Designing a nanobody against HrpF

The starting design is a 116-residue nanobody that rests against helices of its target, the HrpF protein, mainly through its CDR loops. All structures and outcomes here are computed rather than measured, with each effect drawn from a comparison of predicted interfaces.

Target sequence: MSIAQISLPKGVGPHAEKLFDAITQASNADELNRAGGKAEGFVLGLESTKAIKSQVAESLYVAYDDAASQRAAELA

Starting design: EVQLVESGGGLVQPGRSLTLSCAASGFTSDIRIMGWYRQAPGKQRELVAAINSRGTTYADSVKGRFTISRDNAKNSIYLQMNSLRPEDTALYYCAAGRMVTSLSYWGQGTQVTVSS

This is the structural model for those sequences.
Amino acid sequence: MSIAQISLPKGVGPHAEKLFDAITQASNADELNRAGGKAEGFVLGLESTKAIKSQVAESLYVAYDDAASQRAAELA
Amino acid sequence: EVQLVESGGGLVQPGRSLTLSCAASGFTSDIRIMGWYRQAPGKQRELVAAINSRGTTYADSVKGRFTISRDNAKNSIYLQMNSLRPEDTALYYCAAGRMVTSLSYWGQGTQVTVSS
């Protein structure tokens, strides 16, 4: 699962990718929860300011959640 | 307000099966993921299985034995637990939220005990 396929406003993509990488590389549950929270806040901020449409926000939430769920399962 | 109600726990012998159910009620519009967590005595709560709009995720310890499913019409998820082992003994919680790292809603838990 990757966010590279999601169309994002200019300048947003690199930040979205950095947050994704932080999730996939988390070494423990505390790091994972922190990374997930940052990604969730990022998407919420983009959606609430209408920088992205709801469909794009859903795609980001699902991408981050899939990564977080997979990492949580690996660390369990 | 959202309420999650688990059912289906019990005492079973090793190798047997159980099905857990979780029904969600209330305003569920901010729920994007639902899942099952478990906590054994003296251990931390851990992910068992989760389901979102794209698919399912399982802990390595339950892969091939447990299956999570969802019935959108009933706002319910299920956990089919096959080939149960004593180490599956735990209090099983239904949980829901926006992301697996941000679960705002939790059920009361249903006990599963696997012993001879």
């Amino acid at each position: 699962m990757s966010i590279a396929q999601i169309s994002l406003p200019k300048g947003v993509g690199p930040h979205a990718e950095k947050l994704f990488d932080a999730i996939t590389q988390a070494s423990n549950a505390d790091e994972l929860n922190r990374a997930g929270g940052k990604a969730e806040g990022f998407v919420l901020g983009l959606e609430s300011t209408k920088a992205i449409k709801s469909q794009v926000a859903e795609s980001l939430y699902v991408a981050y959640d899939d990564a977080a769920s997979q990492r949580a399962a690996e660390l369990a | 307000e959202v309420q999650l109600v688990e059912s289906g726990g019990g005492l079973v012998q090793p190798g047997r099966s159980l099905t857990l159910s979780c029904a969600a009620s209330g305003f569920t519009s901010d729920i994007r993921i639902m899942g099952w967590y478990r906590q054994a005595p003296g251990k931390q709560r851990e992910l068992v299985a989760a389901i979102n709009s794209r698919g399912t995720t399982y802990a390595d310890s339950v892969k091939g034995r447990f299956t999570i499913s969802r019935d959108n019409a009933k706002n319910s998820i299920y956990l089919q637990m096959n080939s149960l082992r004593p180490e599956d003994t735990a209090l099983y919680y239904c949980a829901a939220g926006r992301m697996v790292t941000s679960l705002s809603y939790w059920g009361q838990g249903t006990q599963v005990t696997v012993s001879s």

Numbering is sequential along each chain and follows no antibody scheme. In the binder's CDR1, R32 forms a salt bridge with target E58 and lies against Y61, while I33 touches target D65. In CDR2, N52 hydrogen-bonds to target D65 and D66, R54 pairs with D66, and T57 meets target S69. In CDR3, R98, M99 and S102 gather around target E40, the backbone of V100 bonds to target D65, and T101 rests on target L32, N33 and G36. Framework L47 touches target A72 and A73.

Each mutant carries one change to the binder and is compared with the template, the best design so far.

1. True or false: would changing N to R at position 52 cost some predicted binding? False; the mutant gains binding in the model and becomes the template. Asparagine's hydrogen bonds to target D65 and D66 give way to a salt bridge with D65 and a hydrogen bond to S69. Binder E46 and D60 also reach the target, while R32, I33 and R54 lose some packing. A positive charge probably suits this acidic patch.

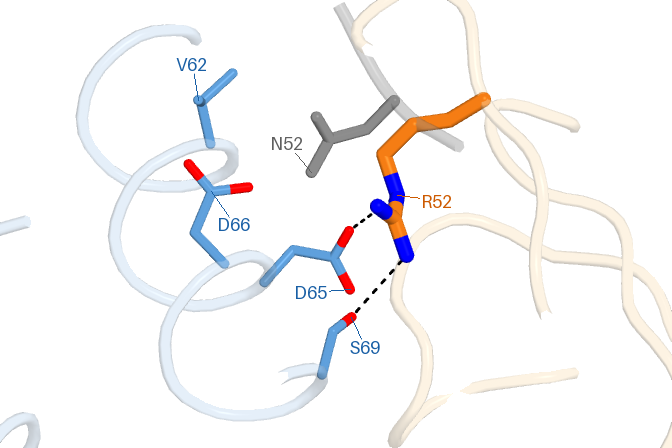
N to R at position 52, with the old side chain gray, the new one orange, and target V62, D65, D66 and S69 blue. Each close-up shows one of several predicted models, with close polar atoms joined by dashes; the text counts only contacts that most of the models share.

2. How does predicted affinity respond to M to R at position 99? It falls sharply, and the template stays. This CDR3 methionine lies against target E40, Y64 and D65, whereas the mutant cannot be placed reliably. Despite the nearby acids, the site seems to prefer an uncharged side chain.

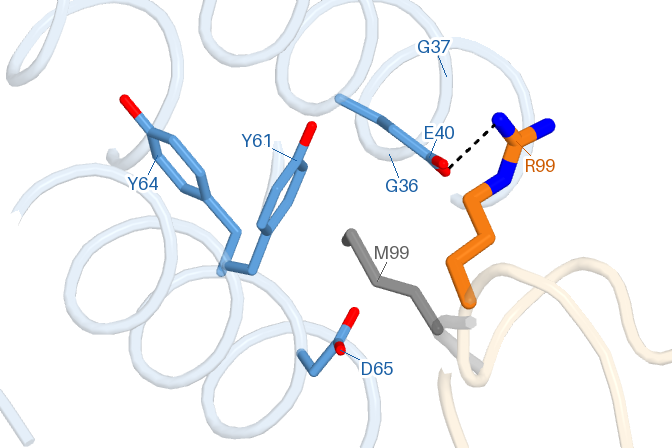
M to R at position 99, with target E40, Y61, Y64 and D65.

3. Would you expect R to Y at position 54 to help the binder engage the target? No, modelled engagement seems unaffected, and the template keeps R54. Tyrosine still touches target V62 and trades the D66 salt bridge for packing and a hydrogen bond with D65. Binder R52 loses its bond to target S69 but picks up D66, which may compensate.

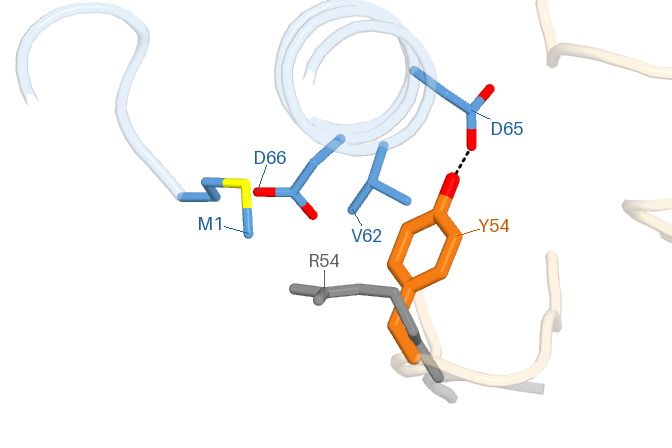
R to Y at position 54, with target M1, V62, D65 and D66.

4. Is R to L at position 52 favourable or unfavourable for predicted binding? It is strongly unfavourable, so R52 stays. Leucine can supply neither arginine's salt bridge to target D65 nor its hydrogen bond to S69, which may be why no dependable binding arrangement emerges.

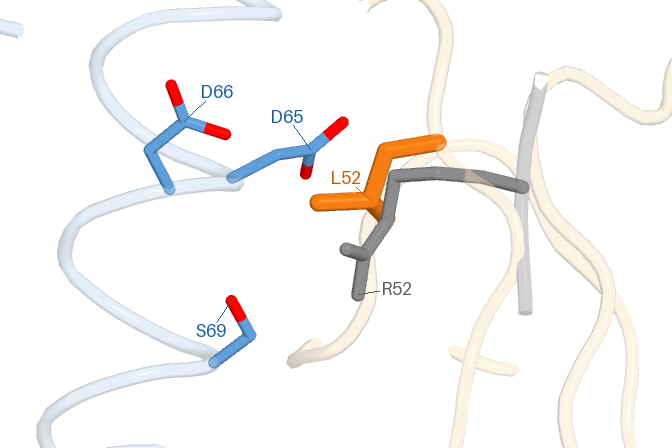
R to L at position 52, with target D65, D66 and S69.

5. Can S to L at position 102 be regarded as beneficial for engagement? Yes, it is predicted to be beneficial, and the mutant becomes the template. This CDR3 serine hydrogen-bonds to target E40, whereas leucine only grazes N33, G36, G37 and E40. The binder shifts, and its R32 gains a salt bridge with target E47, a hydrogen bond to S54 and contact with Y61. Binder E46, L47 and R52 let go of target A76, A72 and S69, respectively. The benefit may owe more to this new seating than to leucine's own contacts.

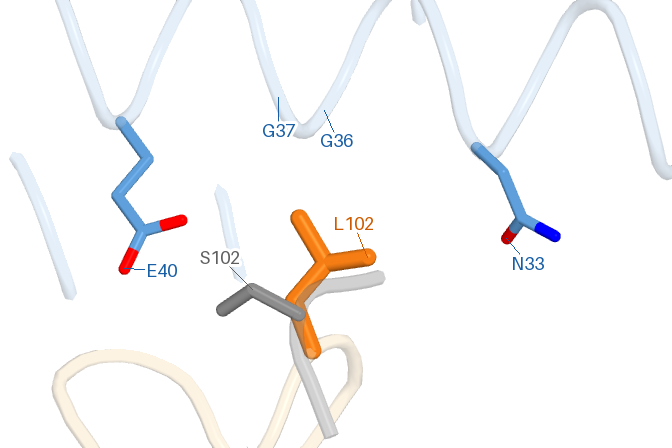
S to L at position 102, with target N33, G36, G37 and E40.

6. True or false: would M to K at position 99 cost some predicted binding? True, much of it is lost, and M99 stays. Methionine now nestles among target E40, Y61, Y64 and D65, but with lysine the binder's placement is uncertain. As with arginine, the likely difficulty is fitting a charge into a packed site.

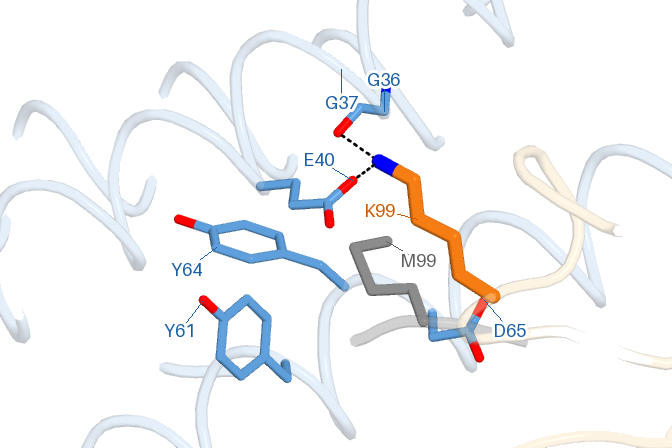
M to K at position 99, with target E40, Y61, Y64 and D65.

7. What happens to predicted affinity with T to K at position 101? It falls, and the template is unchanged. This CDR3 threonine now bonds to target D65 through both backbone and side chain, and rests on A68 and S69. Lysine keeps only the backbone bond and the A68 contact, suggesting that its charge is no substitute for a well-placed hydroxyl.

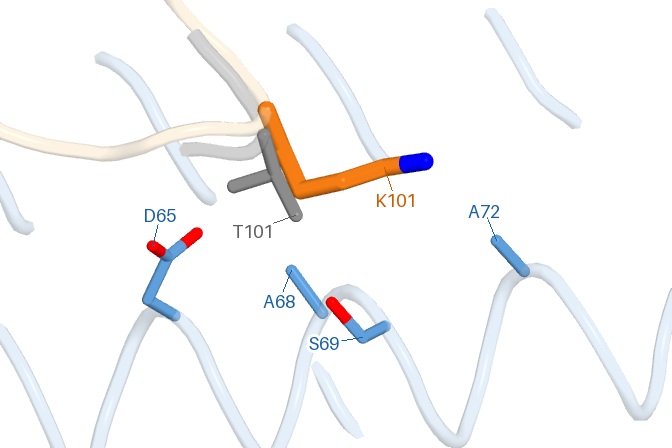
T to K at position 101, with target D65, A68, S69 and A72.

8. Would you expect R to S at position 52 to help engagement? No, it is predicted to hinder it, so R52 remains. In the shifted template, arginine forms salt bridges with target E58 and D65 and lies across V62. Serine, probably too short, makes no lasting contact. Hydrogen bonds from binder R32 to target S54 and from binder S53 to target E58 also disappear.

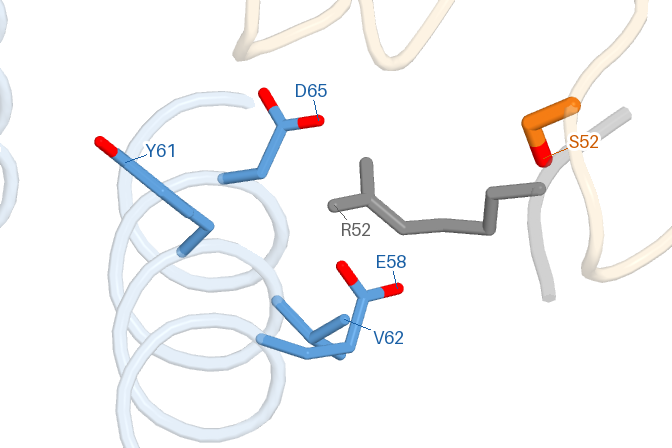
R to S at position 52, with target E58, Y61, V62 and D65.

9. Is T to S at position 101 favourable or unfavourable for modelled binding? It is unfavourable, and T101 stays. Serine preserves the hydrogen bonds to target D65 but loses the packing against A68 and S69. Since it lacks only threonine's methyl group, that small nonpolar contact appears to matter.

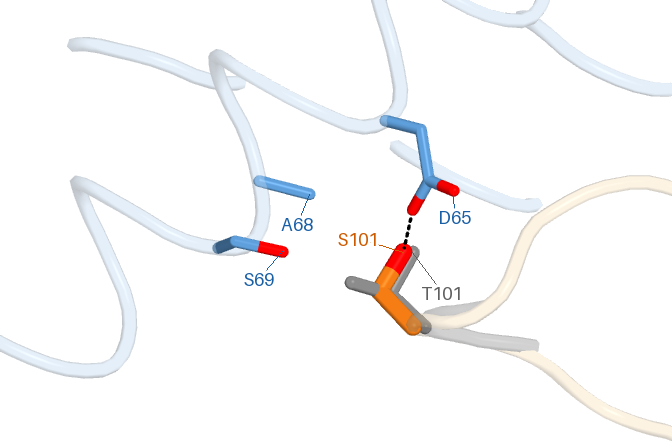
T to S at position 101, with target D65, A68 and S69.

10. Can R to M at position 98 be counted as beneficial? No, it is computed to be highly detrimental and is dropped. This CDR3 arginine lies along target E40, L44 and Y61 and forms a salt bridge with E40. Methionine still touches E40 and Y61, so the missing charge pair and L44 contact are the likely causes.

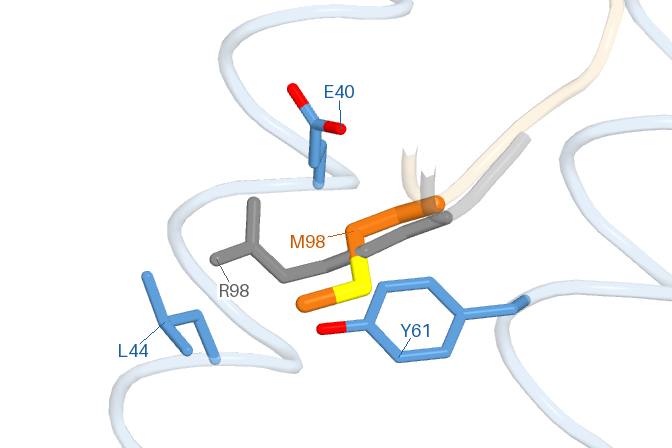
R to M at position 98, with target E40, L44 and Y61.

11. True or false: would V to K at position 100 cost some predicted binding? False; modelled binding improves, and the mutant becomes the template. Like valine, lysine touches target D65 and bonds to it through the backbone. It adds salt bridges with target D65 and D66 and a hydrogen bond to S69, while binder R54 gains a hold on target S59. Lysine appears to satisfy acids that valine can only sit beside.

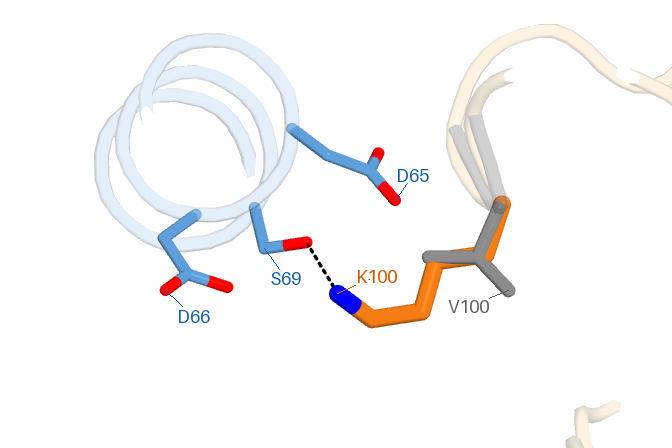
V to K at position 100, with target D65, D66 and S69.

12. How does R to N at position 32 affect predicted affinity? It falls, and R32 is kept. Arginine pairs with target E47 and E58, bonds to the backbone and side chain of S54, and leans on E58 and Y61. Asparagine manages only a hydrogen bond to E58 and contact with Y61, presumably for lack of reach and charge. Binder R98 also loses its salt bridge to target E40.

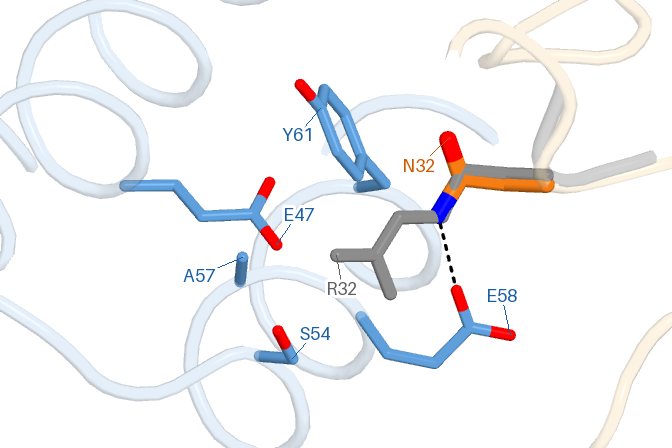
R to N at position 32, with target E47, S54, E58 and Y61.

13. Would you expect R to T at position 32 to aid engagement? No, the prediction is that it hinders it greatly, and the template stands. Arginine's salt bridges and hydrogen bonds vanish, leaving threonine just brushing target E58 and Y61. Binder K100 also loses its bond to target S69. Unlike asparagine, threonine makes no hydrogen bond to E58, which may explain the larger loss.

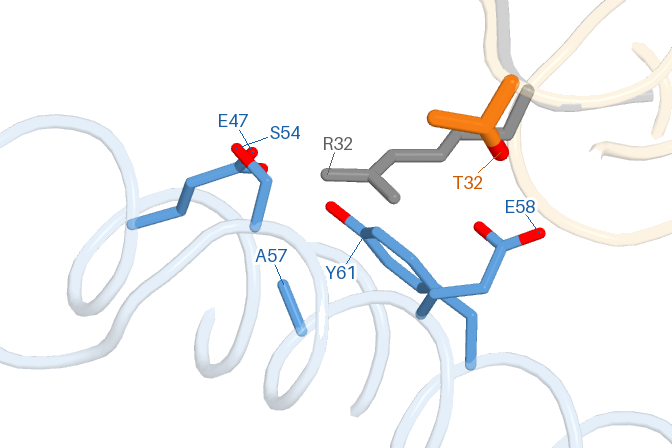
R to T at position 32, with target E47, S54, E58 and Y61.

14. With L102 and K100 now in the template, is M to R at position 99 favourable or unfavourable? It is predicted to be strongly unfavourable again, and M99 stays. Methionine fits against target E40, Y61, Y64 and D65, while the mutant yields no trustworthy placement. The apparent intolerance of positive charge here survives the binder's shift.

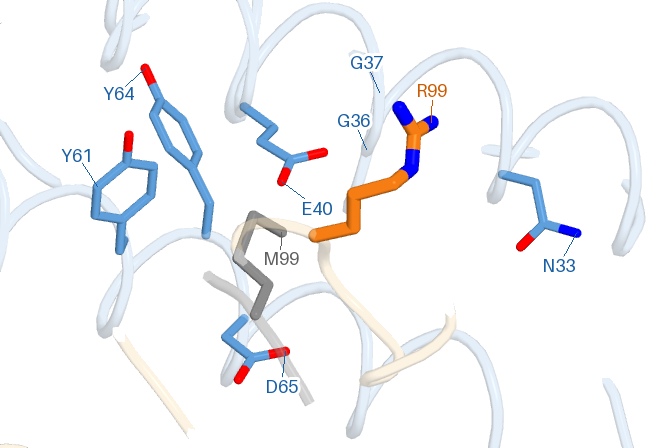
M to R at position 99, laid onto the earlier design's pose, with target E40, Y61, Y64 and D65.

15. Can R to G at position 54 be regarded as beneficial? No, it looks inconsequential in the model, and R54 is retained. Arginine touches and hydrogen-bonds to target S59, whereas glycine only skims E58. Together with the tyrosine mutant, this suggests that the side chain contributes little.

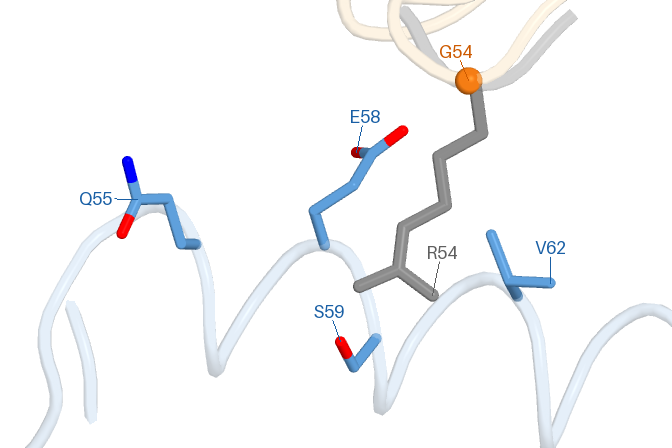
R to G at position 54, with target Q55, E58, S59 and V62.

16. True or false: would L to P at position 103 cost some predicted binding? False; the mutant is computed to gain binding and becomes the template. Neither residue makes sustained contact with the target, though binder M99 exchanges target Y64 for G36. The contacts do not explain the gain. Proline may stiffen CDR3 in a useful shape.

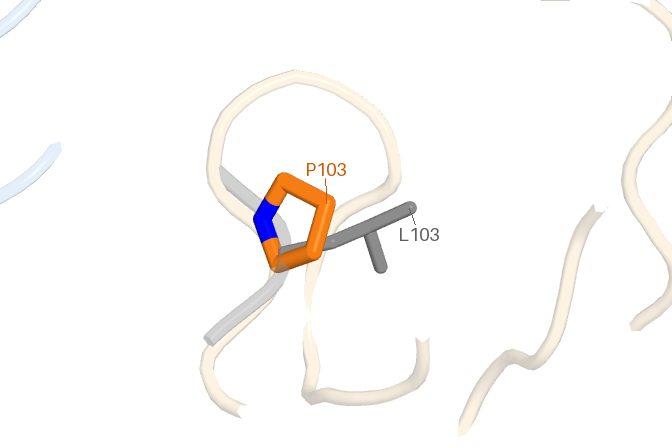
L to P at position 103, with no target residue close enough to be drawn.

17. What does R to H at position 52 do to predicted affinity? It falls steeply, so R52 stays. Histidine holds no steady contact where arginine pairs with target E58 and D65 and covers V62. Binder R32 and R54 also lose packing against target E58, and R54 against S59. Shorter and mostly uncharged, histidine seems unable to span the acids.

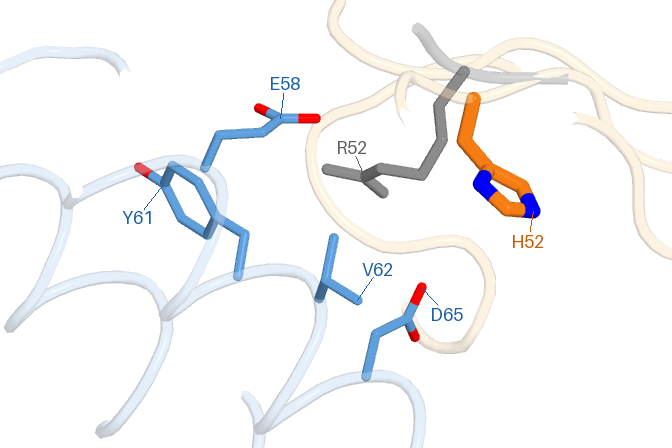
R to H at position 52, with target E58, Y61, V62 and D65.

18. Would you expect S to T at position 104 to help engagement? No, predicted engagement is about the same, and S104 remains. Both side chains make only glancing contact with target E40, so the added methyl probably has little to do. Binder R52 loses its salt bridge to target D65, without evident cost.

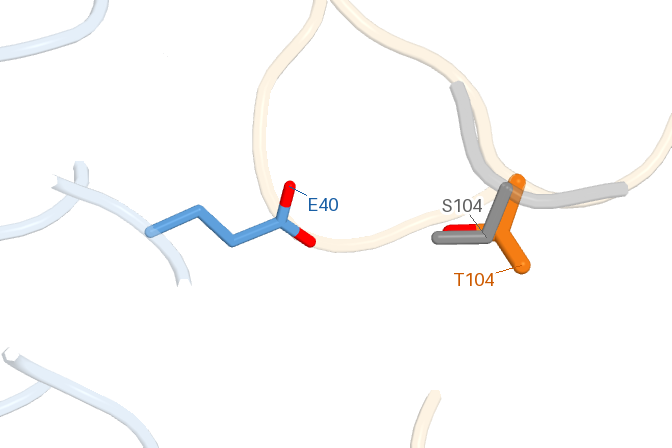
S to T at position 104, with target E40.

19. Is R to N at position 52 favourable or unfavourable for predicted binding? It is strongly unfavourable, and the template keeps R52. Arginine's links to target E58, V62 and D65 shrink to a faint touch on E58, and binder R32 and R54 lose the same packing as with histidine. Asparagine does not recover its original bonds to target D65 and D66, probably because the binder now sits differently.

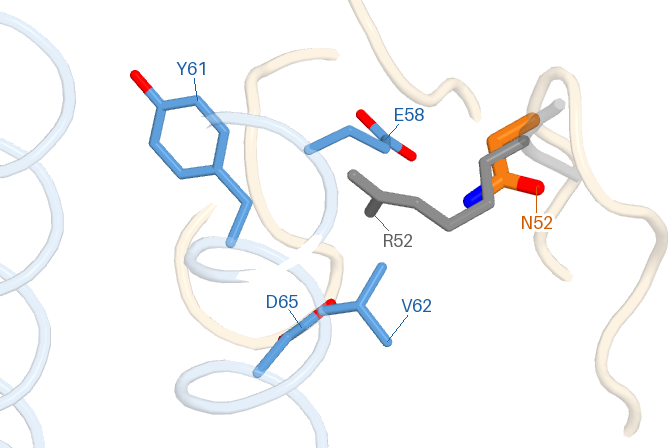
R to N at position 52, with target E58, Y61, V62 and D65.

The best design is mutant 16, which combines N to R at position 52, V to K at position 100, S to L at position 102 and L to P at position 103. Its predicted binding is far better than the starting design's, and its interface is modelled with confidence.

Final design: EVQLVESGGGLVQPGRSLTLSCAASGFTSDIRIMGWYRQAPGKQRELVAAIRSRGTTYADSVKGRFTISRDNAKNSIYLQMNSLRPEDTALYYCAAGRMKTLPSYWGQGTQVTVSS

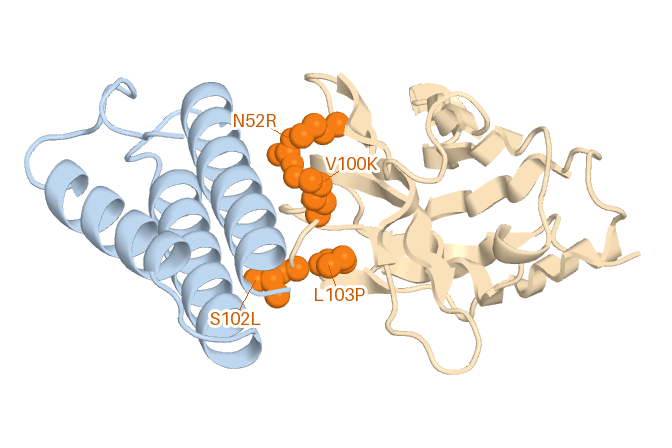
The whole final complex, with the target pale blue, the binder pale orange and the side chains that differ from the start as orange spheres.

The predictions favour long, positive side chains aimed at the acids on HrpF's helices: binder R32 at target E47 and E58, R52 at E58 and D65, R98 at E40, and K100 at D65 and D66. Among these they favour uncharged residues that fit closely, with binder M99 against target G36, E40, Y61 and D65, and binder T101 offering a hydroxyl to target D65 and packing to A68 and S69. Leucine at binder position 102, beside target N33 and G36, and proline at 103 also help, perhaps through seating and loop shape. Binder positions 54 and 104 tolerate the changes tried.

The predictions argue against shorter, neutral replacements for the binder's arginines at 32, 52 and 98, and against trimming T101 to serine. They also warn against adding positive charge wherever an acid is near: lysine helps at position 100, yet hurts on either side of it, at 99 and 101.